The target is a thioredoxin-like fold domain-containing protein from Candidatus Altarchaeota.

Target sequence: MVKLILYTGTNCPKCPAAHEIVEEVANELGLVYDRDYVVKNIDEEEVMIEALQYQIASTPAIVINDEAVFIAEVPTKEELLDKLKN

Starting nanobody, numbered sequentially along the chain: DVQLQASGGGSVQAGGSLRLSCVASQNITTFLYMGWYRQVPGSQRERVALIYGDIIMIAGSVEGRFTISRDNAKNSIYLQMNNLKPEDSAVYYCRARSSRSYWGQGTQVTVSS

This is the structural model for those sequences.
Amino acid sequence: MVKLILYTGTNCPKCPAAHEIVEEVANELGLVYDRDYVVKNIDEEEVMIEALQYQIASTPAIVINDEAVFIAEVPTKEELLDKLKN
Amino acid sequence: DVQLQASGGGSVQAGGSLRLSCVASQNITTFLYMGWYRQVPGSQRERVALIYGDIIMIAGSVEGRFTISRDNAKNSIYLQMNNLKPEDSAVYYCRARSSRSYWGQGTQVTVSS
């Protein structure tokens, strides 16, 4: 099972682009929201603490299977697909 | 009971600098995190910067201009504010989080054009 978390924030100029890439990849791979991936906003304190436990201090950030794979950057669709396919 | 005393606010012209201090009444290593928030009248408090263990989080709006630091021996955290802009004008509050939140009284920062 793939577990993907996209961390976003309200004052995050790059976050909309990262979200679009995640949705495109999720659609292509048939990932189901809440089952396989979720989008969380660090403006919520419990989300912020969760991200900090992954050593994430900036958004956007993507965690795949409990590993932070992109921090403070927008991956290309190809880069994100590559991380999900091993 | 935890008490936080914030200080260092004041008035400066745009481009200026200020250093805020927050002194806690207990050992600050016992908190989950500490940080700085700011609020203008009519708005919600917004996170400016925090320290979680050795991790520092800075709000994007002040990245490159503000720095947070900690001195465990003095039970204090600091906010160094450089290249200040009028939009940085706010009441600044320090916060310490454990099982509950503790807030300082706030210190006013006013940046004039």

All structures and binding effects described here come from computation, and none has been measured.

## Mutant 1: p.Tyr33His

The swap p.Tyr33His in CDR1 is predicted to weaken binding sharply. The binder's Tyr33 hydrogen-bonds to target Glu45 and rests against the helical residues Met48 and Ile49, whereas the histidine version finds no reliable pose. A smaller, more polar ring probably covers these hydrophobic side chains poorly. The starting design remains the template, the best design so far, on which each mutant is built.

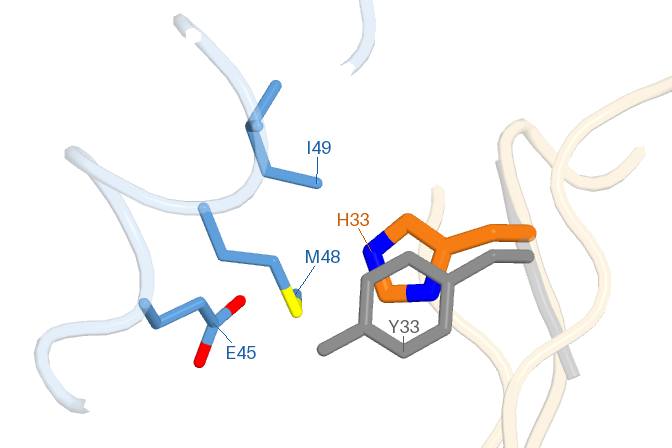
The p.Tyr33His swap near target Glu45, Met48 and Ile49, with the old side chain gray, the new one orange and target residues blue. The close-ups each come from a single predicted structure, whose polar contacts are dashed; the text counts only contacts that most of the models share.

## Mutant 2: p.Tyr33Phe and p.Ile55Leu

With p.Tyr33Phe in CDR1 and p.Ile55Leu in CDR2, predicted affinity rises. The binder's Phe33 gives up the hydrogen bond but still lies against target Met48 and Ile49. Its Leu55 reaches target Leu52 and Ala57 as well as Gln55, the isoleucine's only partner. Broader hydrophobic contact may explain the gain, though neither swap can be credited alone. Both enter the template.

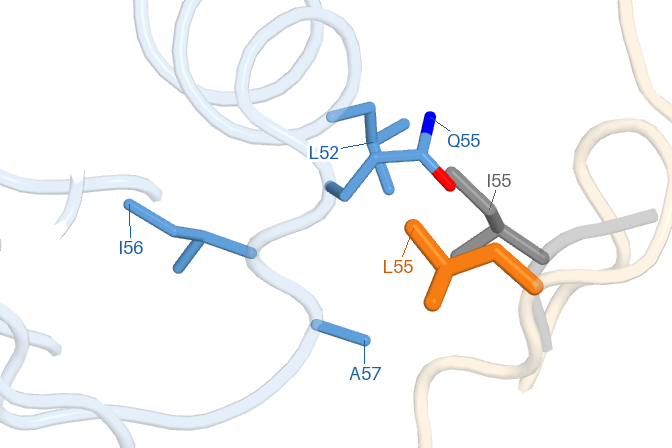
The p.Ile55Leu swap beside target Leu52, Gln55, Ile56 and Ala57.

## Mutant 3: p.Met57Gln

The CDR2 swap p.Met57Gln is strongly disfavored by the calculation. The binder's Met57 nestles among target Met48, Leu52 and Ala57, and with glutamine there the complex cannot be placed with confidence. Glutamine is about as long, but its amide is probably costly to bury among nonpolar neighbors. Methionine stays.

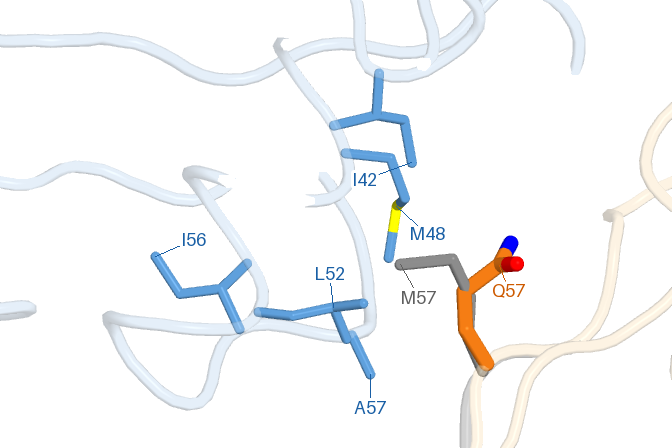
The p.Met57Gln swap among target Ile42, Met48, Leu52, Ile56 and Ala57.

## Mutant 4: p.Met57Ala

At the same position, p.Met57Ala is predicted to diminish binding. The binder's new alanine still touches target Ala57 but falls short of Met48 and Leu52. Being nonpolar is apparently not enough, since the side chain also needs reach. The template is unchanged.

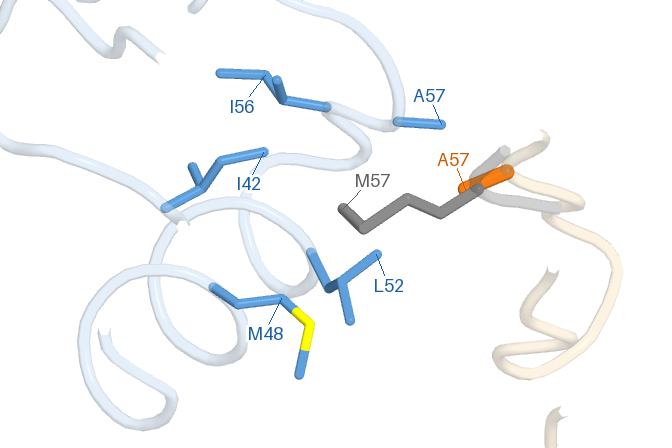
The p.Met57Ala swap among target Ile42, Met48, Leu52, Ile56 and Ala57.

## Mutant 5: p.Leu50Arg and p.Tyr52Phe

Predicted affinity falls steeply when p.Leu50Arg and p.Tyr52Phe are combined in CDR2. In the template, binder Leu50 sits against target Met48 and binder Tyr52 against target Leu52; the mutant has no dependable pose. A bulky, charged arginine beside Met48 is a plausible cause, but this pair cannot separate the two effects. Neither swap is kept.

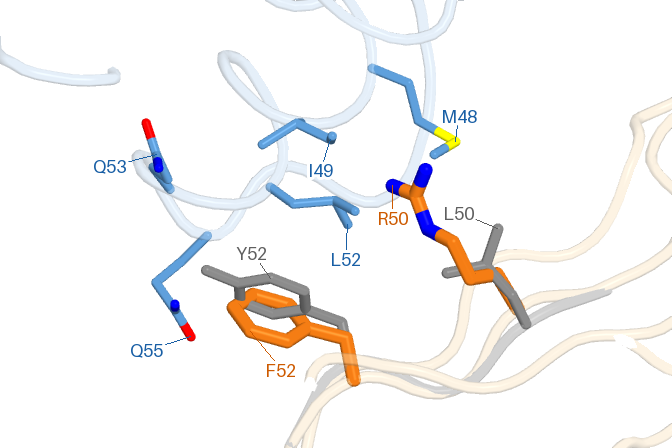
The p.Leu50Arg and p.Tyr52Phe swaps, laid onto the template's pose, near target Met48, Ile49, Leu52, Gln53 and Gln55.

## Mutant 6: p.Leu55Met

Making p.Leu55Met in CDR2 is predicted to weaken binding. Methionine meets the same target residues as leucine (Leu52, Gln55 and Ala57), so the contacts do not explain the loss. Its more flexible chain may cost more to hold in place. The binder keeps Leu55.

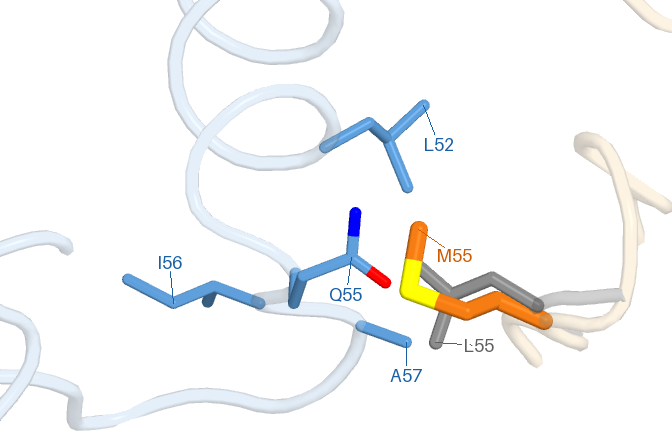
The p.Leu55Met swap beside target Leu52, Gln55, Ile56 and Ala57.

## Mutant 7: p.Leu50Val

The CDR2 swap p.Leu50Val is predicted to boost binding. Leucine presses on target Met48, while the shorter valine only grazes target Met48 and Leu52. Extra contact is therefore an unlikely explanation; perhaps a compact side chain lets its neighbors settle more comfortably. Val50 joins the template.

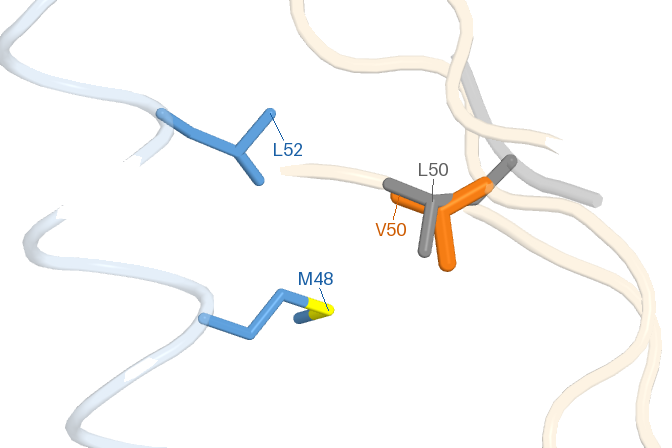
The p.Leu50Val swap near target Met48 and Leu52.

## Mutant 8: p.Tyr52Lys

With p.Tyr52Lys in CDR2, predicted affinity falls a long way. The binder's tyrosine lies against target Leu52, and no convincing pose emerges once lysine replaces it. A thin, charged chain is probably a poor substitute for a broad ring over a leucine. The swap is dropped.

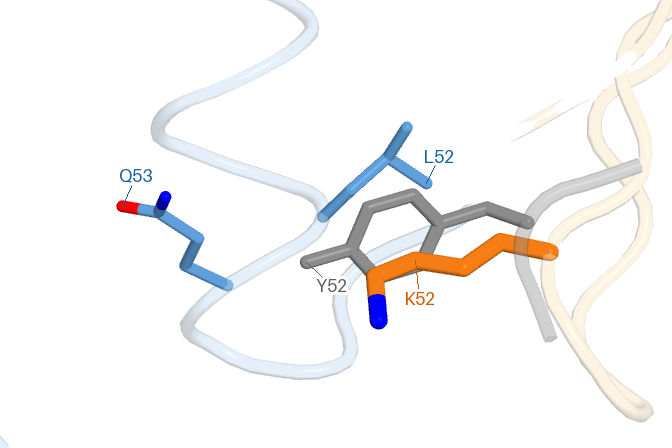
The p.Tyr52Lys swap near target Leu52 and Gln53.

## Mutant 9: p.Tyr52Phe

On its own, p.Tyr52Phe is disfavored by the calculation. The ring still contacts target Leu52, so the loss points to the missing hydroxyl, although no hydrogen bond to the target accounts for it. The pose survives here, hinting that the arginine contributed to the larger loss in mutant 5. Tyr52 remains in the binder.

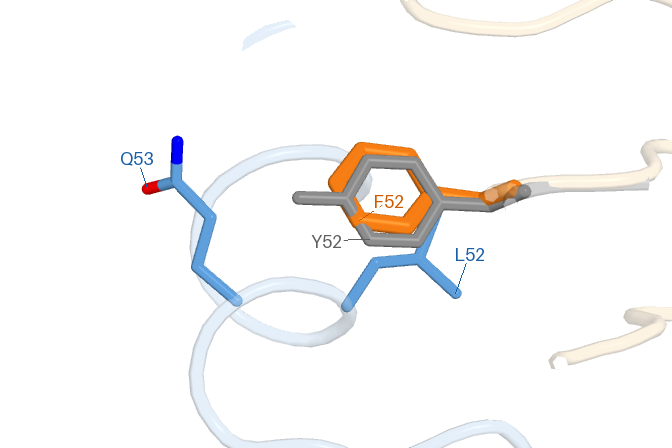
The p.Tyr52Phe swap near target Leu52 and Gln53.

## Mutant 10: p.Leu32Ile and p.Leu55Phe

Together, p.Leu32Ile in CDR1 and p.Leu55Phe in CDR2 are predicted to diminish binding greatly. The template's Leu32 touches target Ile49, and its Leu55 meets target Leu52, Gln55 and Ala57. The mutant cannot be positioned reliably. Either branching nearer the backbone at 32 or a bulky ring at 55 could spoil the fit, and both leucines stay.

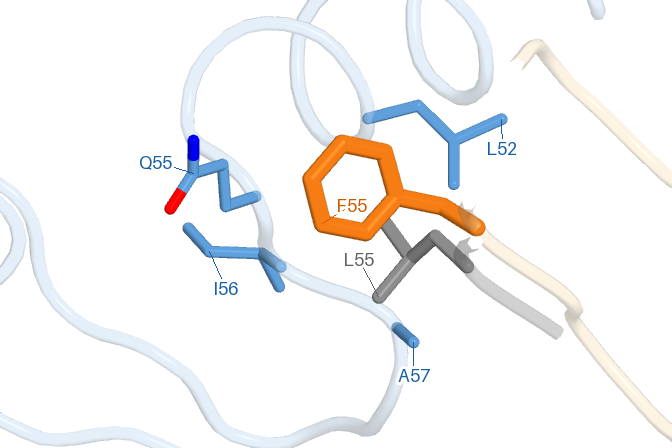
The p.Leu55Phe swap beside target Leu52, Gln55, Ile56 and Ala57.

## Mutant 11: p.Arg97Trp

In CDR3, p.Arg97Trp is predicted to weaken binding markedly. The binder's arginine forms salt bridges with target Glu45 and Glu46, which tryptophan trades for contact with target Ile49. Elsewhere, binder Tyr37 gains a hydrogen bond to target Glu45, and binder Leu55 parts from target Leu52. The new contacts apparently cannot replace charge pairing at this acidic spot, so Arg97 is retained.

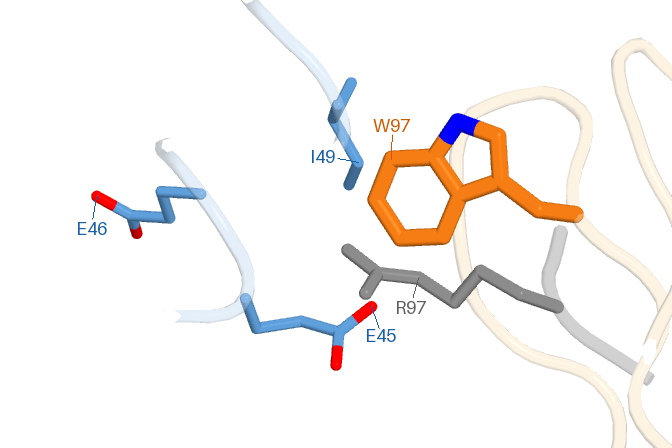
The p.Arg97Trp swap near target Glu45, Glu46 and Ile49.

## Mutant 12: p.Ile56Leu

Predicted affinity rises with p.Ile56Leu in CDR2. Both the old and new residues merely brush target Ala57, so the contacts offer no explanation. Moving the branch point away from the backbone might ease the shape of the binder's loop. Leu56 is carried forward.

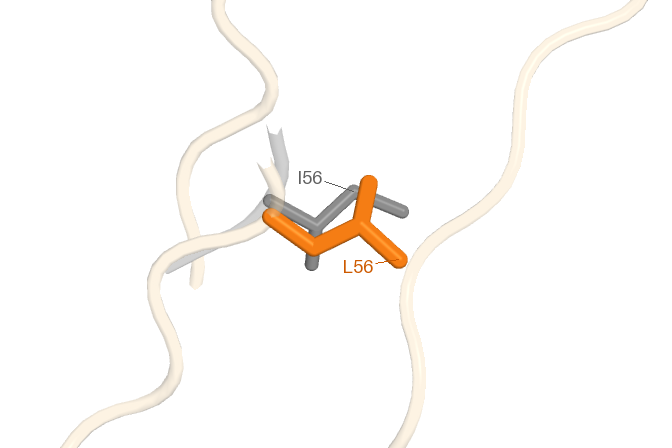
The p.Ile56Leu swap, with no target residue close enough to be drawn.

## Mutant 13: p.Tyr52Arg

The CDR2 swap p.Tyr52Arg is heavily disfavored by the calculation. Arginine maintains the tyrosine's contact with target Leu52, but touching a residue is not the same as suiting it. As with lysine, the likely trouble is a flexible, charged chain where a ring covered a hydrophobic surface. The template stands.

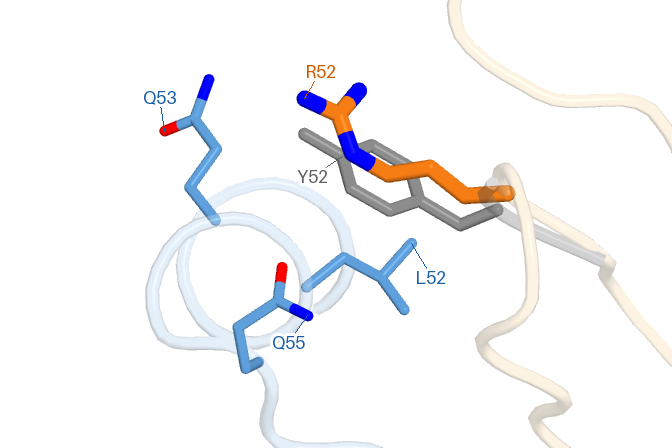
The p.Tyr52Arg swap near target Leu52, Gln53 and Gln55.

## Mutant 14: p.Tyr52Leu and p.Arg95His

Pairing p.Tyr52Leu in CDR2 with p.Arg95His in CDR3 makes predicted affinity fall sharply. The template's Tyr52 covers target Leu52 and its Arg95 forms a salt bridge with target Glu45, while the mutant yields no trustworthy pose. Leucine lacks the ring, and histidine is shorter than arginine and mostly uncharged. Either could be responsible, and neither is adopted.

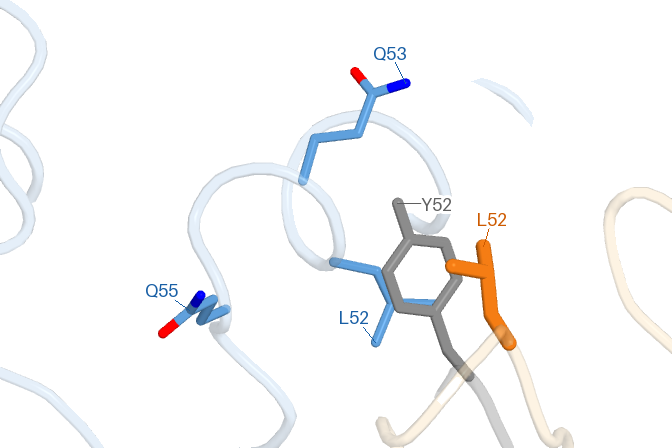
The p.Tyr52Leu swap near target Leu52, Gln53 and Gln55.

## Mutant 15: p.Met57Gln

Repeated on a template that now carries Val50 and Leu56, p.Met57Gln is predicted to diminish binding, though less severely than before. Methionine fits against target Ile42, Met48, Leu52 and Ala57; glutamine loses Leu52 and only skims the others. Binder Val50 closes on target Met48, while binder Leu55 leaves target Ala57. This hollow again seems to prefer a long nonpolar chain, and Met57 stays.

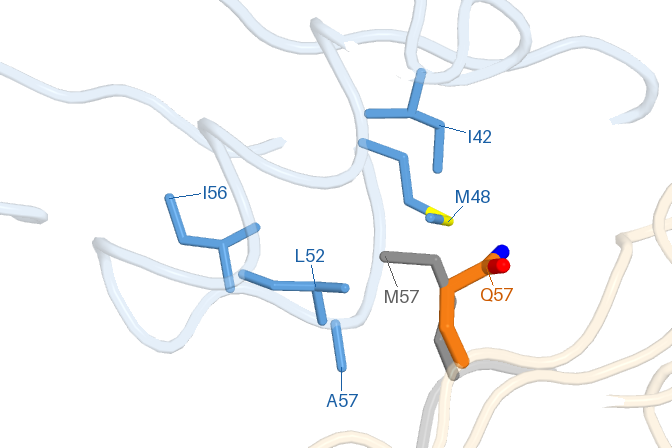
The p.Met57Gln swap among target Ile42, Met48, Leu52, Ile56 and Ala57.

## Mutant 16: p.Leu32Phe and p.Phe33Leu

The neighboring CDR1 swaps p.Leu32Phe and p.Phe33Leu are predicted to weaken binding. Binder position 32 now sits more firmly on target Ile49, but position 33 loses Ile49 and retains only a faint contact with target Met48. Binder Tyr37 gains a hydrogen bond to target Glu45. Moving the ring along by one residue may leave Met48 poorly covered, though the effects cannot be separated. Both swaps are discarded.

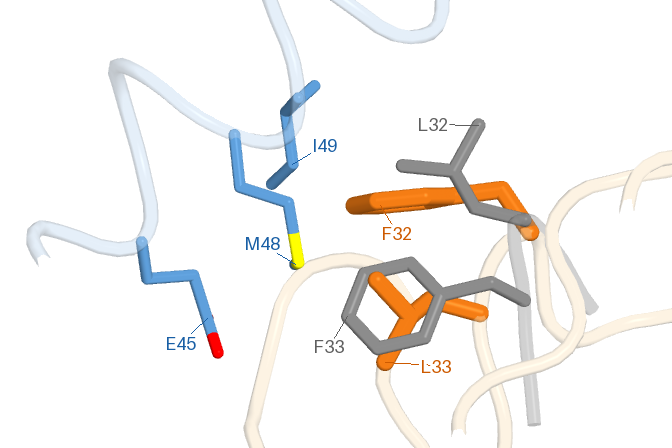
The p.Leu32Phe and p.Phe33Leu swaps near target Glu45, Met48 and Ile49.

## Mutant 17: p.Leu56Tyr

In CDR2, p.Leu56Tyr is predicted to strengthen binding. Tyrosine settles against target Ala57, a loop residue that leucine scarcely reached, and the pose shifts. The binder's framework Arg47 gains hydrogen bonds to target Asn11 and the backbone of target Asp43. Binder Phe33 exchanges target Ile49 for Glu45, and binder Leu55 releases target Gln55 and Ala57. The gain may reflect this reseating as much as the ring itself. Tyr56 enters the template.

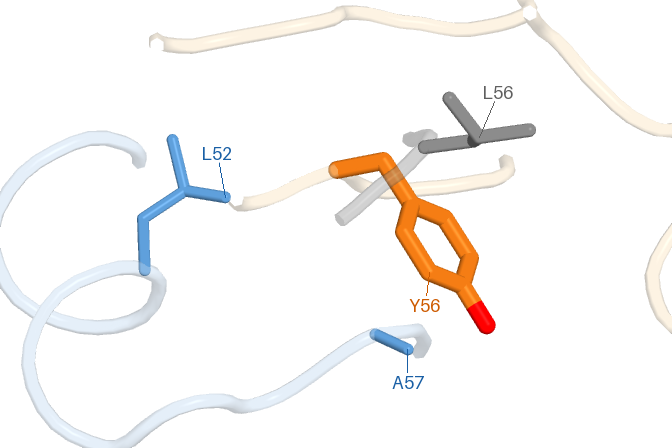
The p.Leu56Tyr swap near target Leu52 and Ala57.

## Mutant 18: p.Phe33Ile

With p.Phe33Ile in CDR1, predicted affinity falls. The binder's phenylalanine spans target Glu45 and Met48, but isoleucine reaches only Glu45, and binder Met57 also loses contact with target Ala51. As mutant 16 hinted, an aliphatic side chain here seems to cover Met48 less well than the ring. Phe33 is kept.

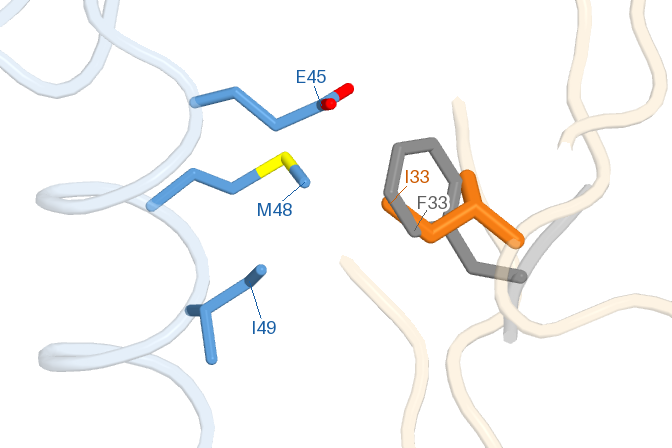
The p.Phe33Ile swap near target Glu45, Met48 and Ile49.

## Mutant 19: p.Phe33Val

At the same position, p.Phe33Val is predicted to diminish binding substantially. Valine makes no lasting contact with the target, and the pose shifts. Binder Arg47, Tyr52 and Tyr56 lose contacts with target Asn11, Ile49 and Ala57, respectively. Binder Arg97 picks up target Glu46 and Ile49, and binder Leu55 regains target Gln55, apparently without compensating. Valine is probably too short to brace this part of the interface, and Phe33 stays.

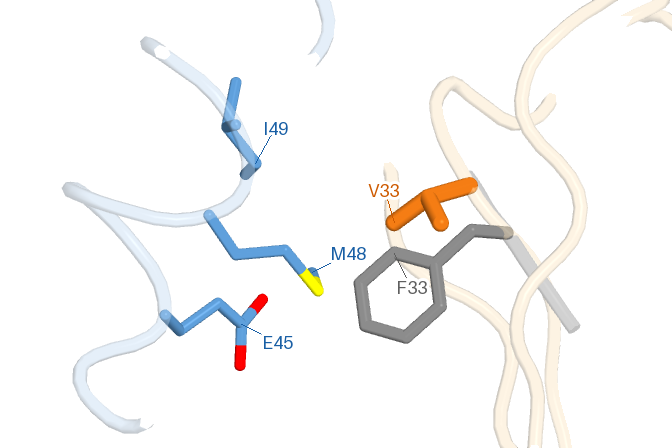
The p.Phe33Val swap near target Glu45, Met48 and Ile49.

## What the target wants

The best design is mutant 17, which carries p.Tyr33Phe, p.Leu50Val, p.Ile55Leu and p.Ile56Tyr relative to the start. It has a confidently modelled interface and is predicted to bind far more strongly than the starting nanobody.

Final sequence: DVQLQASGGGSVQAGGSLRLSCVASQNITTFLFMGWYRQVPGSQRERVAVIYGDLYMIAGSVEGRFTISRDNAKNSIYLQMNNLKPEDSAVYYCRARSSRSYWGQGTQVTVSS

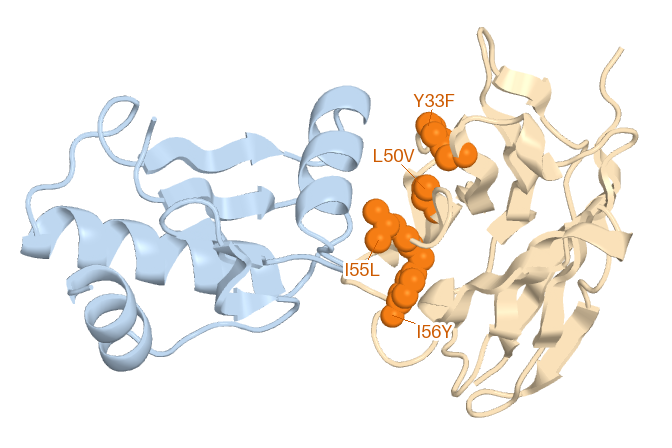
The final complex, with the target pale blue, the binder pale orange and side chains that differ from the start as orange spheres.

The predictions favor a binder that covers the target's hydrophobic helical surface at Met48, Ile49 and Leu52, and the loop residue Ala57. On the binder, that means a large nonpolar ring at 33, compact valine at 50, tyrosine at 52 and 56, leucine at 55 and a long, nonpolar methionine at 57.

Polar contacts border this patch. Binder Arg95 and Arg97 pair with target Glu45, though only Arg97 is tested alone. Binder Arg47, Ile58, Gly60 and Ser61 form hydrogen bonds with the target's loops around Asn11, Ile42 and Ala57, but are never varied.

The calculations disfavor histidine or smaller aliphatic residues at binder position 33, a positive charge or loss of the hydroxyl at 52, methionine at 55, a short or polar side chain at 57, and trading the charge at 97 for hydrophobic bulk.